The target is a YdhG-like domain-containing protein.

Target sequence: MAEAIGTFDQIVALAPRHEAVLRALRALALALHPGLVEVSRPGDRAVSWGWGSKKLSEAYACALPYRDHVNLAFYRGADLLDPEGLLRGTGKAMRHVPLTAPEQVDAPAIRALLVAAREERRHALRLDAATA

Starting minibinder sequence: MPRLTLNEKFYLVADLVTDFVDANIEDENIEEADEYVSAFARAVVDGDLDRADDLLAAIARHVGPDAVARAERFRRRVLGE

The two are predicted to dock like this:
């Protein structure tokens, strides 16, 4: 089970056409949250970013490459304010933004969603703002 | 009839894991159950069908019949059955 853990470069290797988007998302996440915990799961074809290594309680976002796009997904996206209407998905909790080009990662609304997701999980985990 | 490429199999893995997480995100045991689902999907793609059967039994014990039905549908799609 733990053998499903790998590296970010392994995720890129599974979806090389999406390298630029994946690297842009990682760079943005690290810029917003330098102390984030990144967990790459080749078995899930996904990378997650969070306050700790537990995917579902401690991560707030993940990147999921598909054939023609990368979904920036938010595990509890239904709880996030989305004034620009970027979030897609009809499930109970998860939402995503489909991305096809690294320039889309520069959008202020993408930054705002990542910050909001980070803060939702920080509050739910009762973490001090000083660790942000 | 057309066989899935390896990439198409992994898109189905992503869908299975995403659907499982969405349905069960507030379950107390979700972290452990998610590991069983992820390992099952990987075993099916790798063709390790004995291990896939063992993991399906674990999903049944820890998550329940709806997750088993989703996992079985995924397996049929990946194996071309």
């Amino acid at each position: 089970m733990a053998e499903a853990i790998g590296t970010f470069d392994q995720i890129v290797a599974l979806a090389p056409r999406h390298e630029a988007v994946l690297r842009a998302l990682r760079a943005l996440a690290l810029a917003l949250h330098p102390g984030l915990v990144e967990v790459s799961r080749p078995g899930d074809r996904a990378v997650s970013w969070g306050w700790g290594s537990k995917k579902l309680s401690e991560a707030y976002a993940c990147a999921l490459p598909y054939r023609d796009h990368v979904n920036l997904a938010f595990y509890r996206g239904a709880d996030l304010l989305d004034p620009e209407g970027l979030l897609r998905g009809t499930g109970k909790a998860m939402r995503h933004v489909p991305l096809t080009a690294p320039e889309q990662v520069d959008a202020p609304a993408i930054r705002a969603l990542l910050v909001a997701a980070r803060e939702e999980r920080r509050h739910a985990l009762r973490l001090d703002a000083a660790t942000a | 009839m057309p066989r899935l490429t390896l990439n198409e199999k992994f898109y189905l893995v992503a869908d299975l894991v995403t659907d499982f997480v969405d349905a069960n995100i507030e379950d107390e045991n979700i972290e452990e159950a998610d590991e069983y689902v992820s390992a099952f999907a990987r075993a099916v793609v790798d063709g390790d069908l004995d291990r896939a059967d063992d993991l399906l039994a674990a999903i049944a014990r820890h998550v329940g019949p709806d997750a088993v039905a989703r996992a079985e549908r995924f397996r049929r799609r990946v194996l071309g059955e």

Nothing here was measured experimentally; all structures and binding effects are computational predictions.

## Mutant 1: Asp22Leu

Asp22Leu, in the binder's first helix, was predicted to bind far more weakly than the starting design. Asp22 had rested against target Gly91, Lys92 and Met94 and hydrogen-bonded to the backbone from Lys92 to Met94. Leucine cannot form those bonds, which probably explains the loss, although the mutant could not be placed reliably on the target.

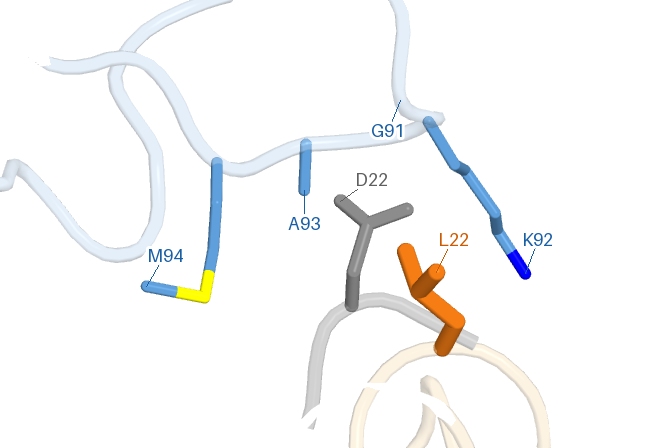
Binder Asp22Leu overlaid on the earlier pose beside target Gly91 to Met94, with the old side chain gray, the new one orange and target residues blue. The close-ups each come from a single predicted structure, whose polar contacts are dashed; the text goes by what most predictions agree on, which may be fewer bonds.

## Mutant 2: Glu8Leu

The calculation strongly disfavored Glu8Leu relative to the start. This first-helix mutation removed a salt bridge to target Arg67, and no dependable binding geometry emerged. Either the missing charge or a hydrophobic side chain in polar surroundings could have been responsible.

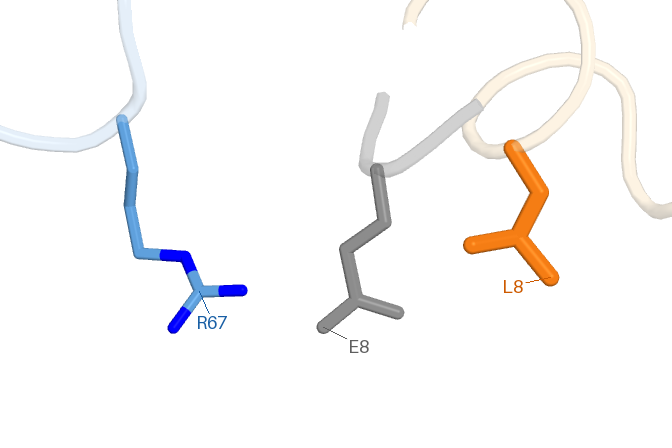
Binder Glu8Leu overlaid on the earlier pose, with target Arg67.

## Mutant 3: Glu31Trp

With Glu31Trp, in the second helix, predicted affinity was lower than at the start. Glu31 had contacted target Lys54 and Leu56 while hydrogen-bonding to the Lys55 to Ser57 backbone and the Ser57 side chain. Tryptophan only grazed Leu56, suggesting that bulk could not replace a hydrogen-bond acceptor at this loop. Binder Ile25 also traded target Leu56 for Tyr75, and binder Glu8 lost its salt bridge.

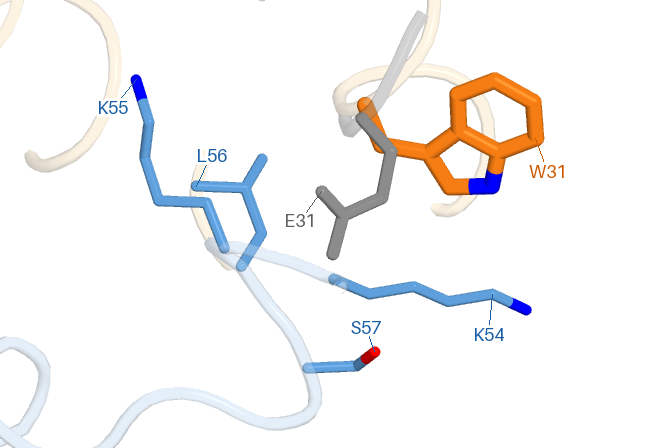
Binder Glu31Trp beside target Lys54 to Ser57.

## Mutant 4: Asp22Pro

Asp22Pro was predicted to bind much more weakly than the starting design, which remained the current lead. No trustworthy pose was obtained. Proline lacks the carboxylate that had engaged the target's Lys92 to Met94 backbone, and it may also have distorted the binder's first helix.

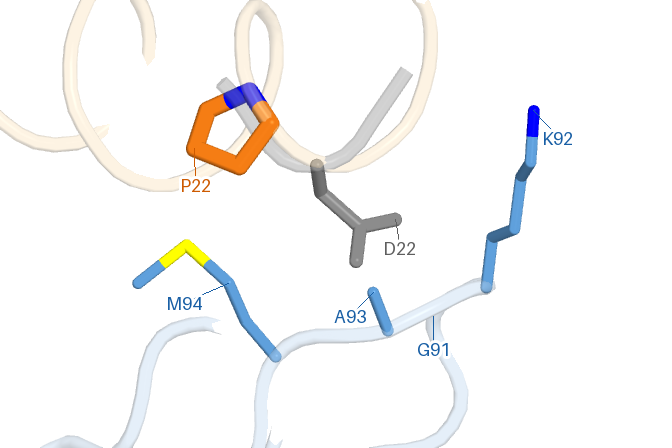
Binder Asp22Pro overlaid on the earlier pose, with target Gly91 to Met94.

## Mutant 5: Glu31Asp

Glu31Asp was predicted to bind more tightly and became the current lead. Aspartate kept glutamate's packing and hydrogen bonds along the target's Lys54 to Ser57 loop. A shorter acid has less flexibility to give up on binding, which is one plausible advantage.

Elsewhere, binder Arg42 gained a salt bridge to target Asp44, and the binder's Ile25 backbone gained a hydrogen bond to target Arg76. Binder Glu8 lost its salt bridge to target Arg67, so that pairing was apparently dispensable. Binder Tyr11 and Ala14 also stopped packing against target Arg67 and Tyr66, respectively.

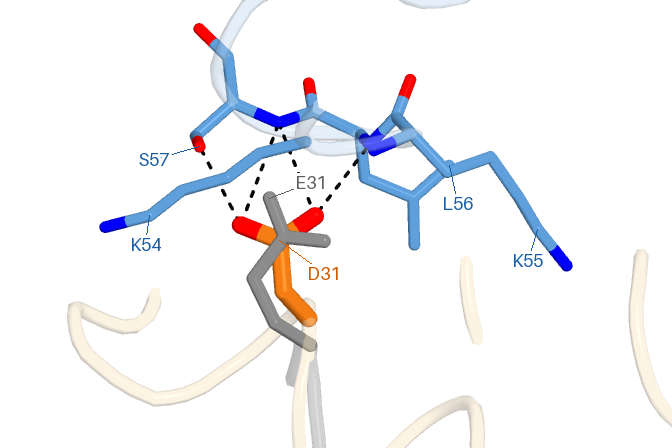
Binder Glu31Asp beside target Lys54 to Ser57.

## Mutant 6: Phe10Tyr

Phe10Tyr left predicted affinity essentially unchanged and was not kept. On the first helix, phenylalanine had lain against target Asp44, Arg45 and Tyr66, whereas tyrosine met Ala2, Gly43 and Arg45. Neighboring binder residues gained contacts with target Tyr66 and Arg67, but salt bridges to target Asp44 and Arg76 disappeared, perhaps cancelling any benefit.

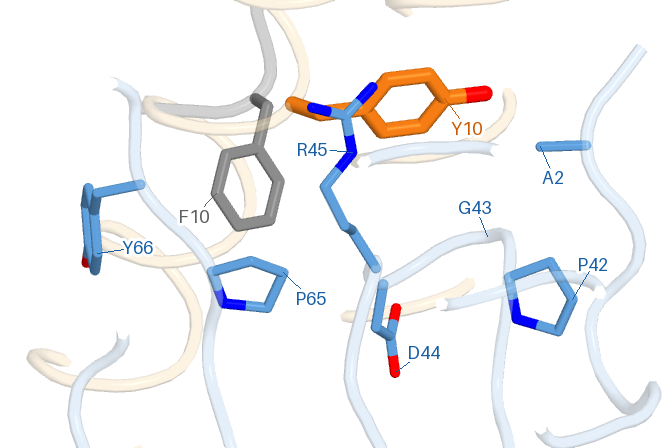
Binder Phe10Tyr with target residues including Ala2, Gly43, Asp44, Arg45 and Tyr66.

## Mutant 7: Ile25Phe

Ile25Phe, in the loop after the first helix, was strongly disfavored against the current lead. Isoleucine had touched target Leu56 and Arg76, with its backbone hydrogen-bonded to the latter. Phenylalanine instead lay against target Lys92 and Ala93. Binder Asp22 lost packing with target Lys92 and Met94, and binder Glu26 lost its salt bridge to target Arg76. The ring may have been too large for the original niche.

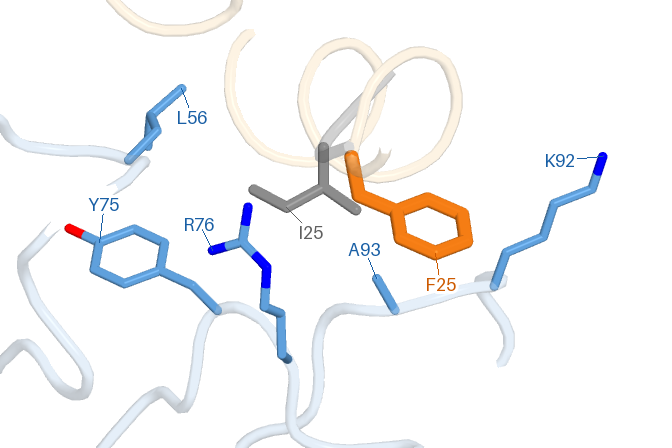
Binder Ile25Phe among target Leu56, Tyr75, Arg76, Lys92 and Ala93.

## Mutant 8: Val21Tyr

For Val21Tyr, predicted affinity fell far below the current lead's. Tyrosine kept this first-helix position's contacts with target Leu56 and Met94, reached Tyr75, and hydrogen-bonded to the Tyr75 backbone and to Arg76. However, binder Asp22 lost packing against target Lys92 and Met94, and binder Ile25 lost its backbone hydrogen bond. Accommodating the ring may have cost more than its new contacts returned.

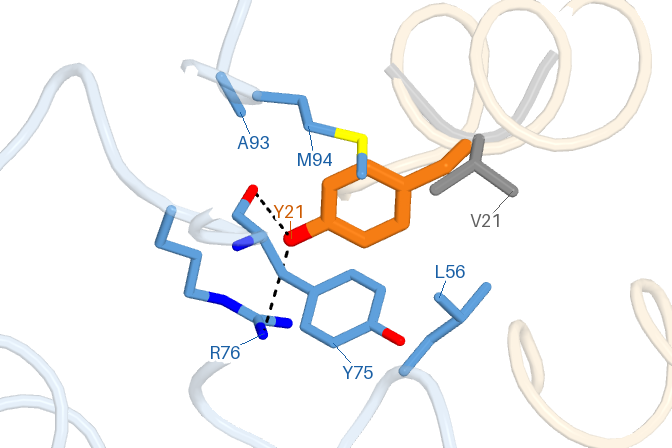
Binder Val21Tyr among target Leu56, Tyr75, Arg76, Ala93 and Met94.

## Mutant 9: Glu32Trp

The Glu32Trp mutant was predicted to bind much more weakly than the current lead. Neither residue at this second-helix position made a consistent target contact, so direct interactions do not explain the result. Binder Asp22 lost some packing and binder Ile25 its backbone hydrogen bond, while other packing appeared, hinting at an indirect effect.

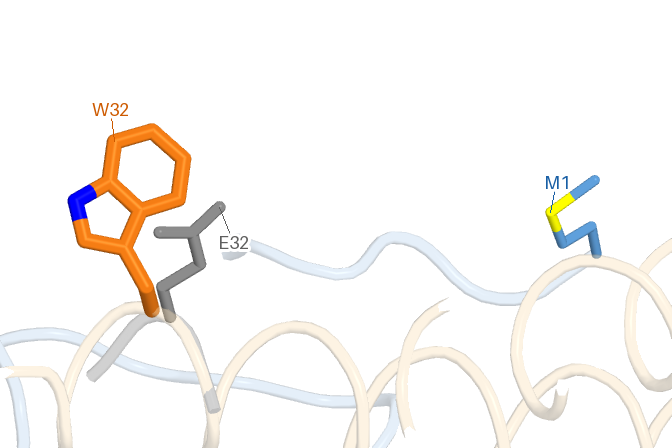
Binder Glu32Trp, shown with target Met1.

## Mutant 10: Phe10Asn

Phe10Asn lowered predicted affinity relative to the current lead. Asparagine still touched target Arg45 but gave up the ring's contacts with Asp44 and Tyr66, and the salt bridge from binder Arg42 to target Asp44 was lost. A small polar side chain probably covered this surface less well than phenylalanine or tyrosine.

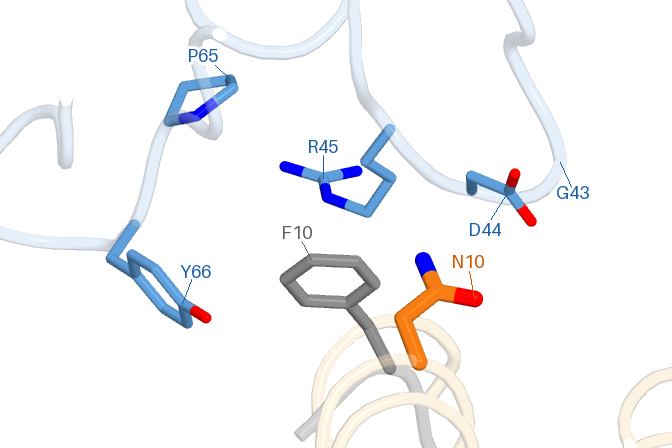
Binder Phe10Asn near target Gly43 to Arg45, Pro65 and Tyr66.

## Mutant 11: Ala23Glu

The calculation neither favored nor disfavored Ala23Glu, so the current lead stood. Alanine at this first-helix position had only brushed target Lys92. Glutamate made fuller contact but formed no salt bridge, which may be why the complementary charge brought no clear gain.

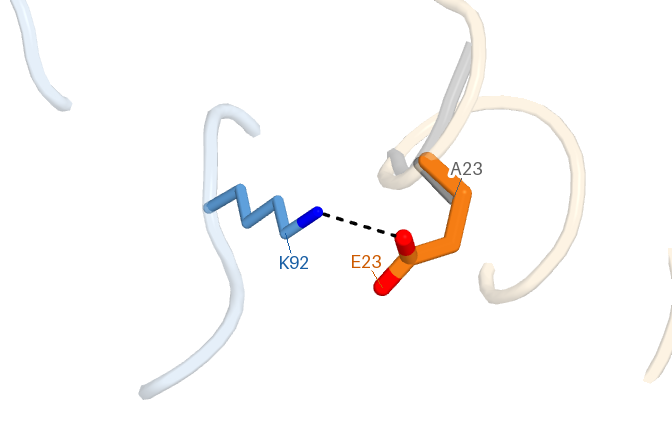
Binder Ala23Glu beside target Lys92.

## Mutant 12: Ala14His

Ala14His raised predicted affinity and joined Glu31Asp in the current lead. Alanine had made no persistent target contact in the previous lead. Histidine reached from the first helix to target Arg45, Leu64, Pro65 and Tyr66 and hydrogen-bonded to the Pro65 backbone. Its flat, polar ring appeared to fill unused space while satisfying a backbone group.

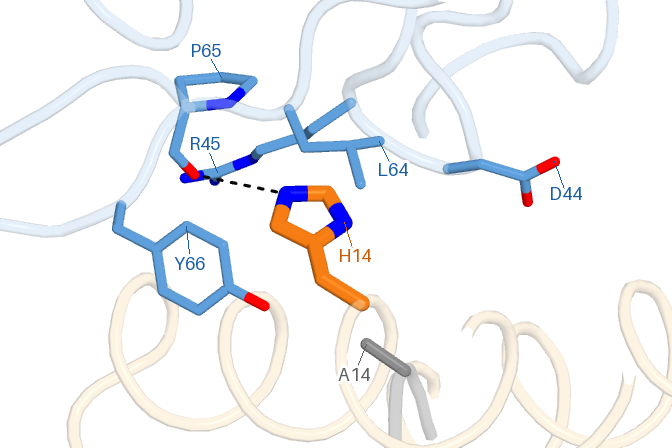
Binder Ala14His with target Asp44, Arg45 and Leu64 to Tyr66.

## Mutant 13: His14Gln

His14Gln was predicted to bind far more weakly than the new lead. Glutamine hydrogen-bonded to the backbone of target Arg45 and Pro65 and still touched Leu64 and Tyr66, but it lacked histidine's packing against Arg45 and Pro65. Hydrogen bonding alone apparently could not replace the ring's shape and rigidity.

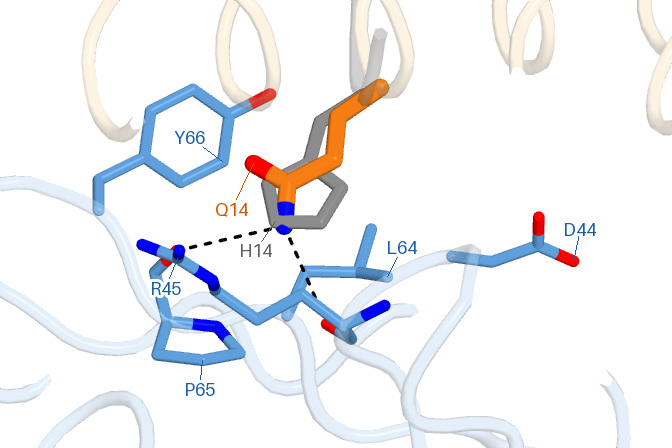
Binder His14Gln with target Asp44, Arg45 and Leu64 to Tyr66.

## Mutant 14: Arg42His

With Arg42His, in the second helix, predicted affinity dropped sharply from the current lead's. Arginine had contacted target Gly43 and formed a salt bridge with Asp44. Histidine, shorter and mostly neutral, offered only a hydrogen bond to Asp44, and binder His14 lost contact with target Tyr66. Both reach and positive charge probably mattered here.

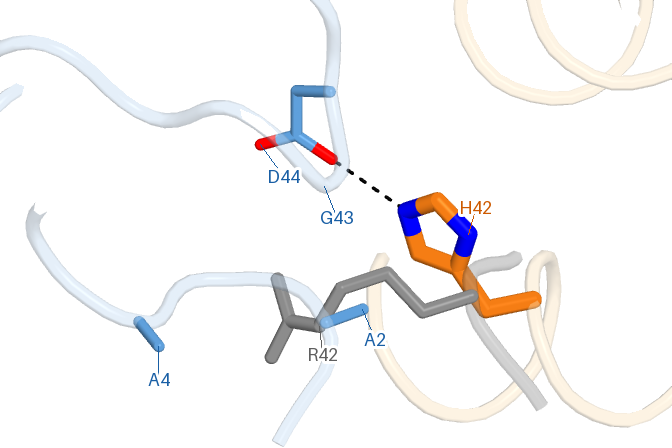
Binder Arg42His near target Ala2, Ala4, Gly43 and Asp44.

## Mutant 15: Phe10Trp

Phe10Trp was disfavored by the calculation compared with the current lead. Tryptophan retained contact with target Asp44 and Arg45 and added Gly43, so the contacts offer no clear explanation. Taken with the tyrosine and asparagine mutants, this suggested a site best suited to a single aromatic ring.

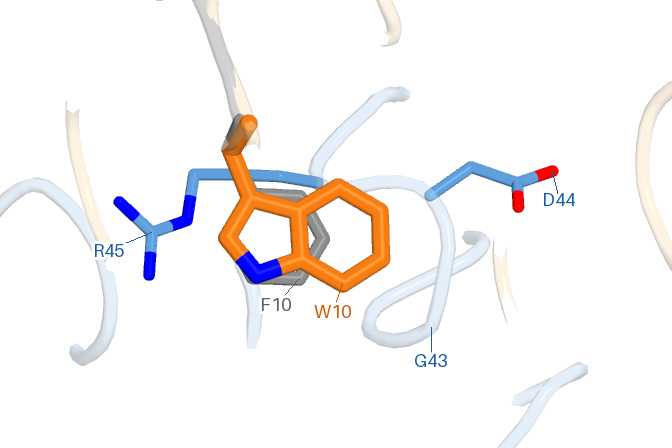
Binder Phe10Trp beside target Gly43, Asp44 and Arg45.

## Mutant 16: Asp22Gln

Asp22Gln had much lower predicted affinity than the current lead. Aspartate had touched target Gly91 and hydrogen-bonded to the Ala93 and Met94 backbone. Glutamine bonded to the target's Tyr75 backbone instead, and the binder shifted, rearranging contacts around target Arg45, Tyr66 and Arg67. Like leucine and proline, it pointed to a need for a short carboxylate here.

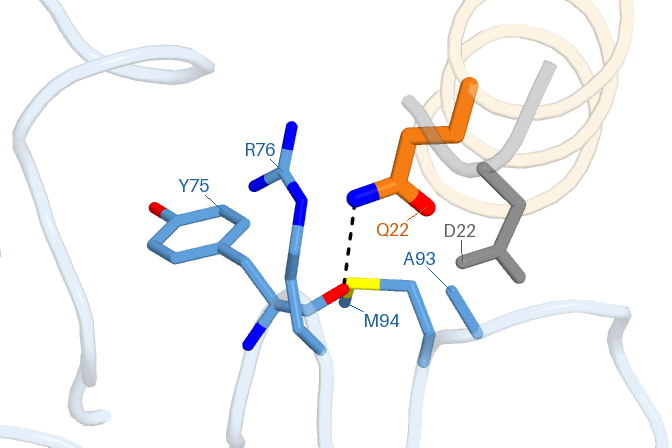
Binder Asp22Gln, with the old binder overlaid on the new pose, near target Tyr75, Arg76, Ala93 and Met94.

## Mutant 17: Asp15Arg

Asp15Arg was predicted to bind more weakly than the current lead. The first-helix aspartate had hydrogen-bonded to target Tyr66, while arginine found no stable partner. The likely cost was the loss of an acceptor for the tyrosine hydroxyl.

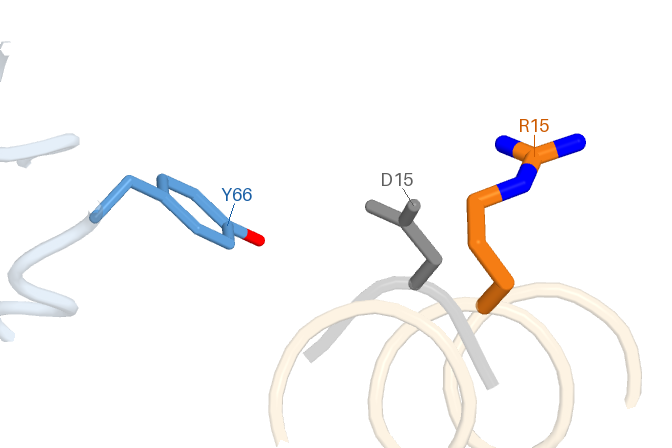
Binder Asp15Arg beside target Tyr66.

## Mutant 18: Ile25Ala

Ile25Ala was disfavored relative to the current lead, in which isoleucine sat against target Arg76 and Ala93. Alanine lost that packing, although its backbone hydrogen-bonded to Arg76. Given the phenylalanine result, this loop position seemed to suit a medium-sized aliphatic side chain.

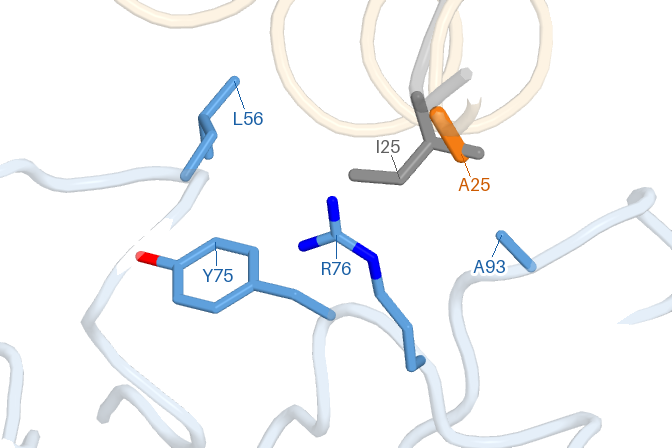
Binder Ile25Ala among target Leu56, Tyr75, Arg76 and Ala93.

## Mutant 19: His14Asn

For His14Asn, predicted affinity was far lower than the current lead's. Asparagine still touched target Leu64 and Tyr66 but lost the packing against Arg45 and Pro65 and the hydrogen bond to the Pro65 backbone. As with glutamine, an amide seemed unable to fill the site as the ring had.

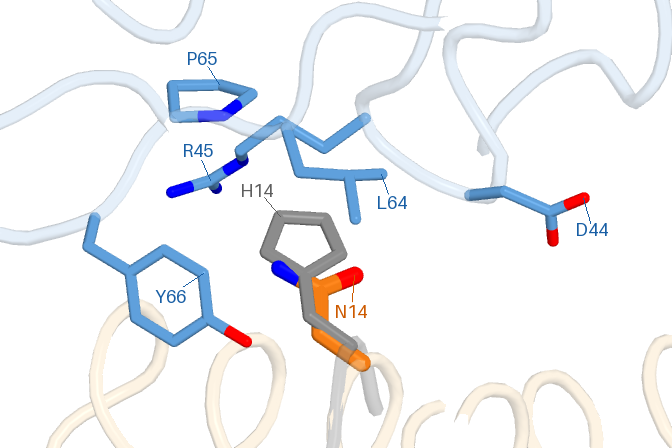
Binder His14Asn with target Asp44, Arg45 and Leu64 to Tyr66.

## The final design

The best design carried Glu31Asp and Ala14His. It was predicted to bind far more tightly than the start, with a confidently modelled interface.

Final sequence: MPRLTLNEKFYLVHDLVTDFVDANIEDENIDEADEYVSAFARAVVDGDLDRADDLLAAIARHVGPDAVARAERFRRRVLGE

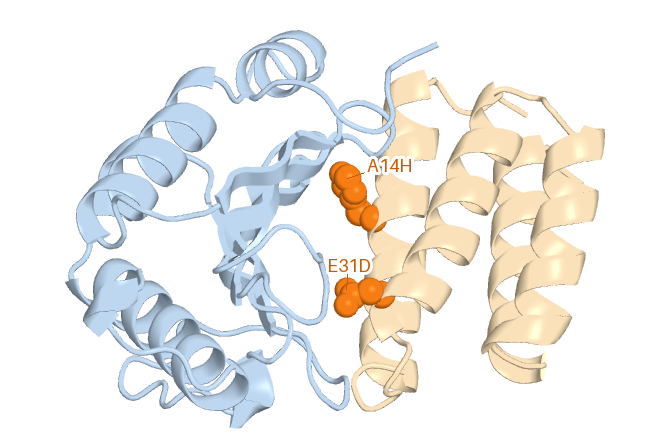
The final complex, with the target pale blue, the binder pale orange, and binder His14 and Asp31 as orange spheres.

## What this target wants from a binder

The predictions favored short acids facing the backbone of target loops: binder Asp22 at target Ala93 and Met94, and binder Asp31 at target Lys55 to Ser57. They also favored histidine at binder position 14, combining ring packing with a hydrogen bond to the target's Pro65 backbone.

Hydrophobic positions did best at moderate size. Phenylalanine or tyrosine suited binder position 10 against target Arg45, valine suited position 21 against target Leu56, Tyr75 and Met94, and isoleucine suited position 25 against target Arg76 and Ala93. The preferred polar partners were binder Arg42 for target Asp44 and binder Asp15 for target Tyr66. Binder Asn7, Tyr11, Thr18, Ile30, Asp34 and Asp46 also contacted the target but were never varied.

On the binder, the calculations argued against replacing Asp22, exchanging His14 for an amide, shrinking positions 10 or 25, or giving up the charges at 15 and 42. Leucine at 8 and bulkier aromatics at 21, 25, 31 and 32 were disfavored too, as was tryptophan at 10, even where they added contacts.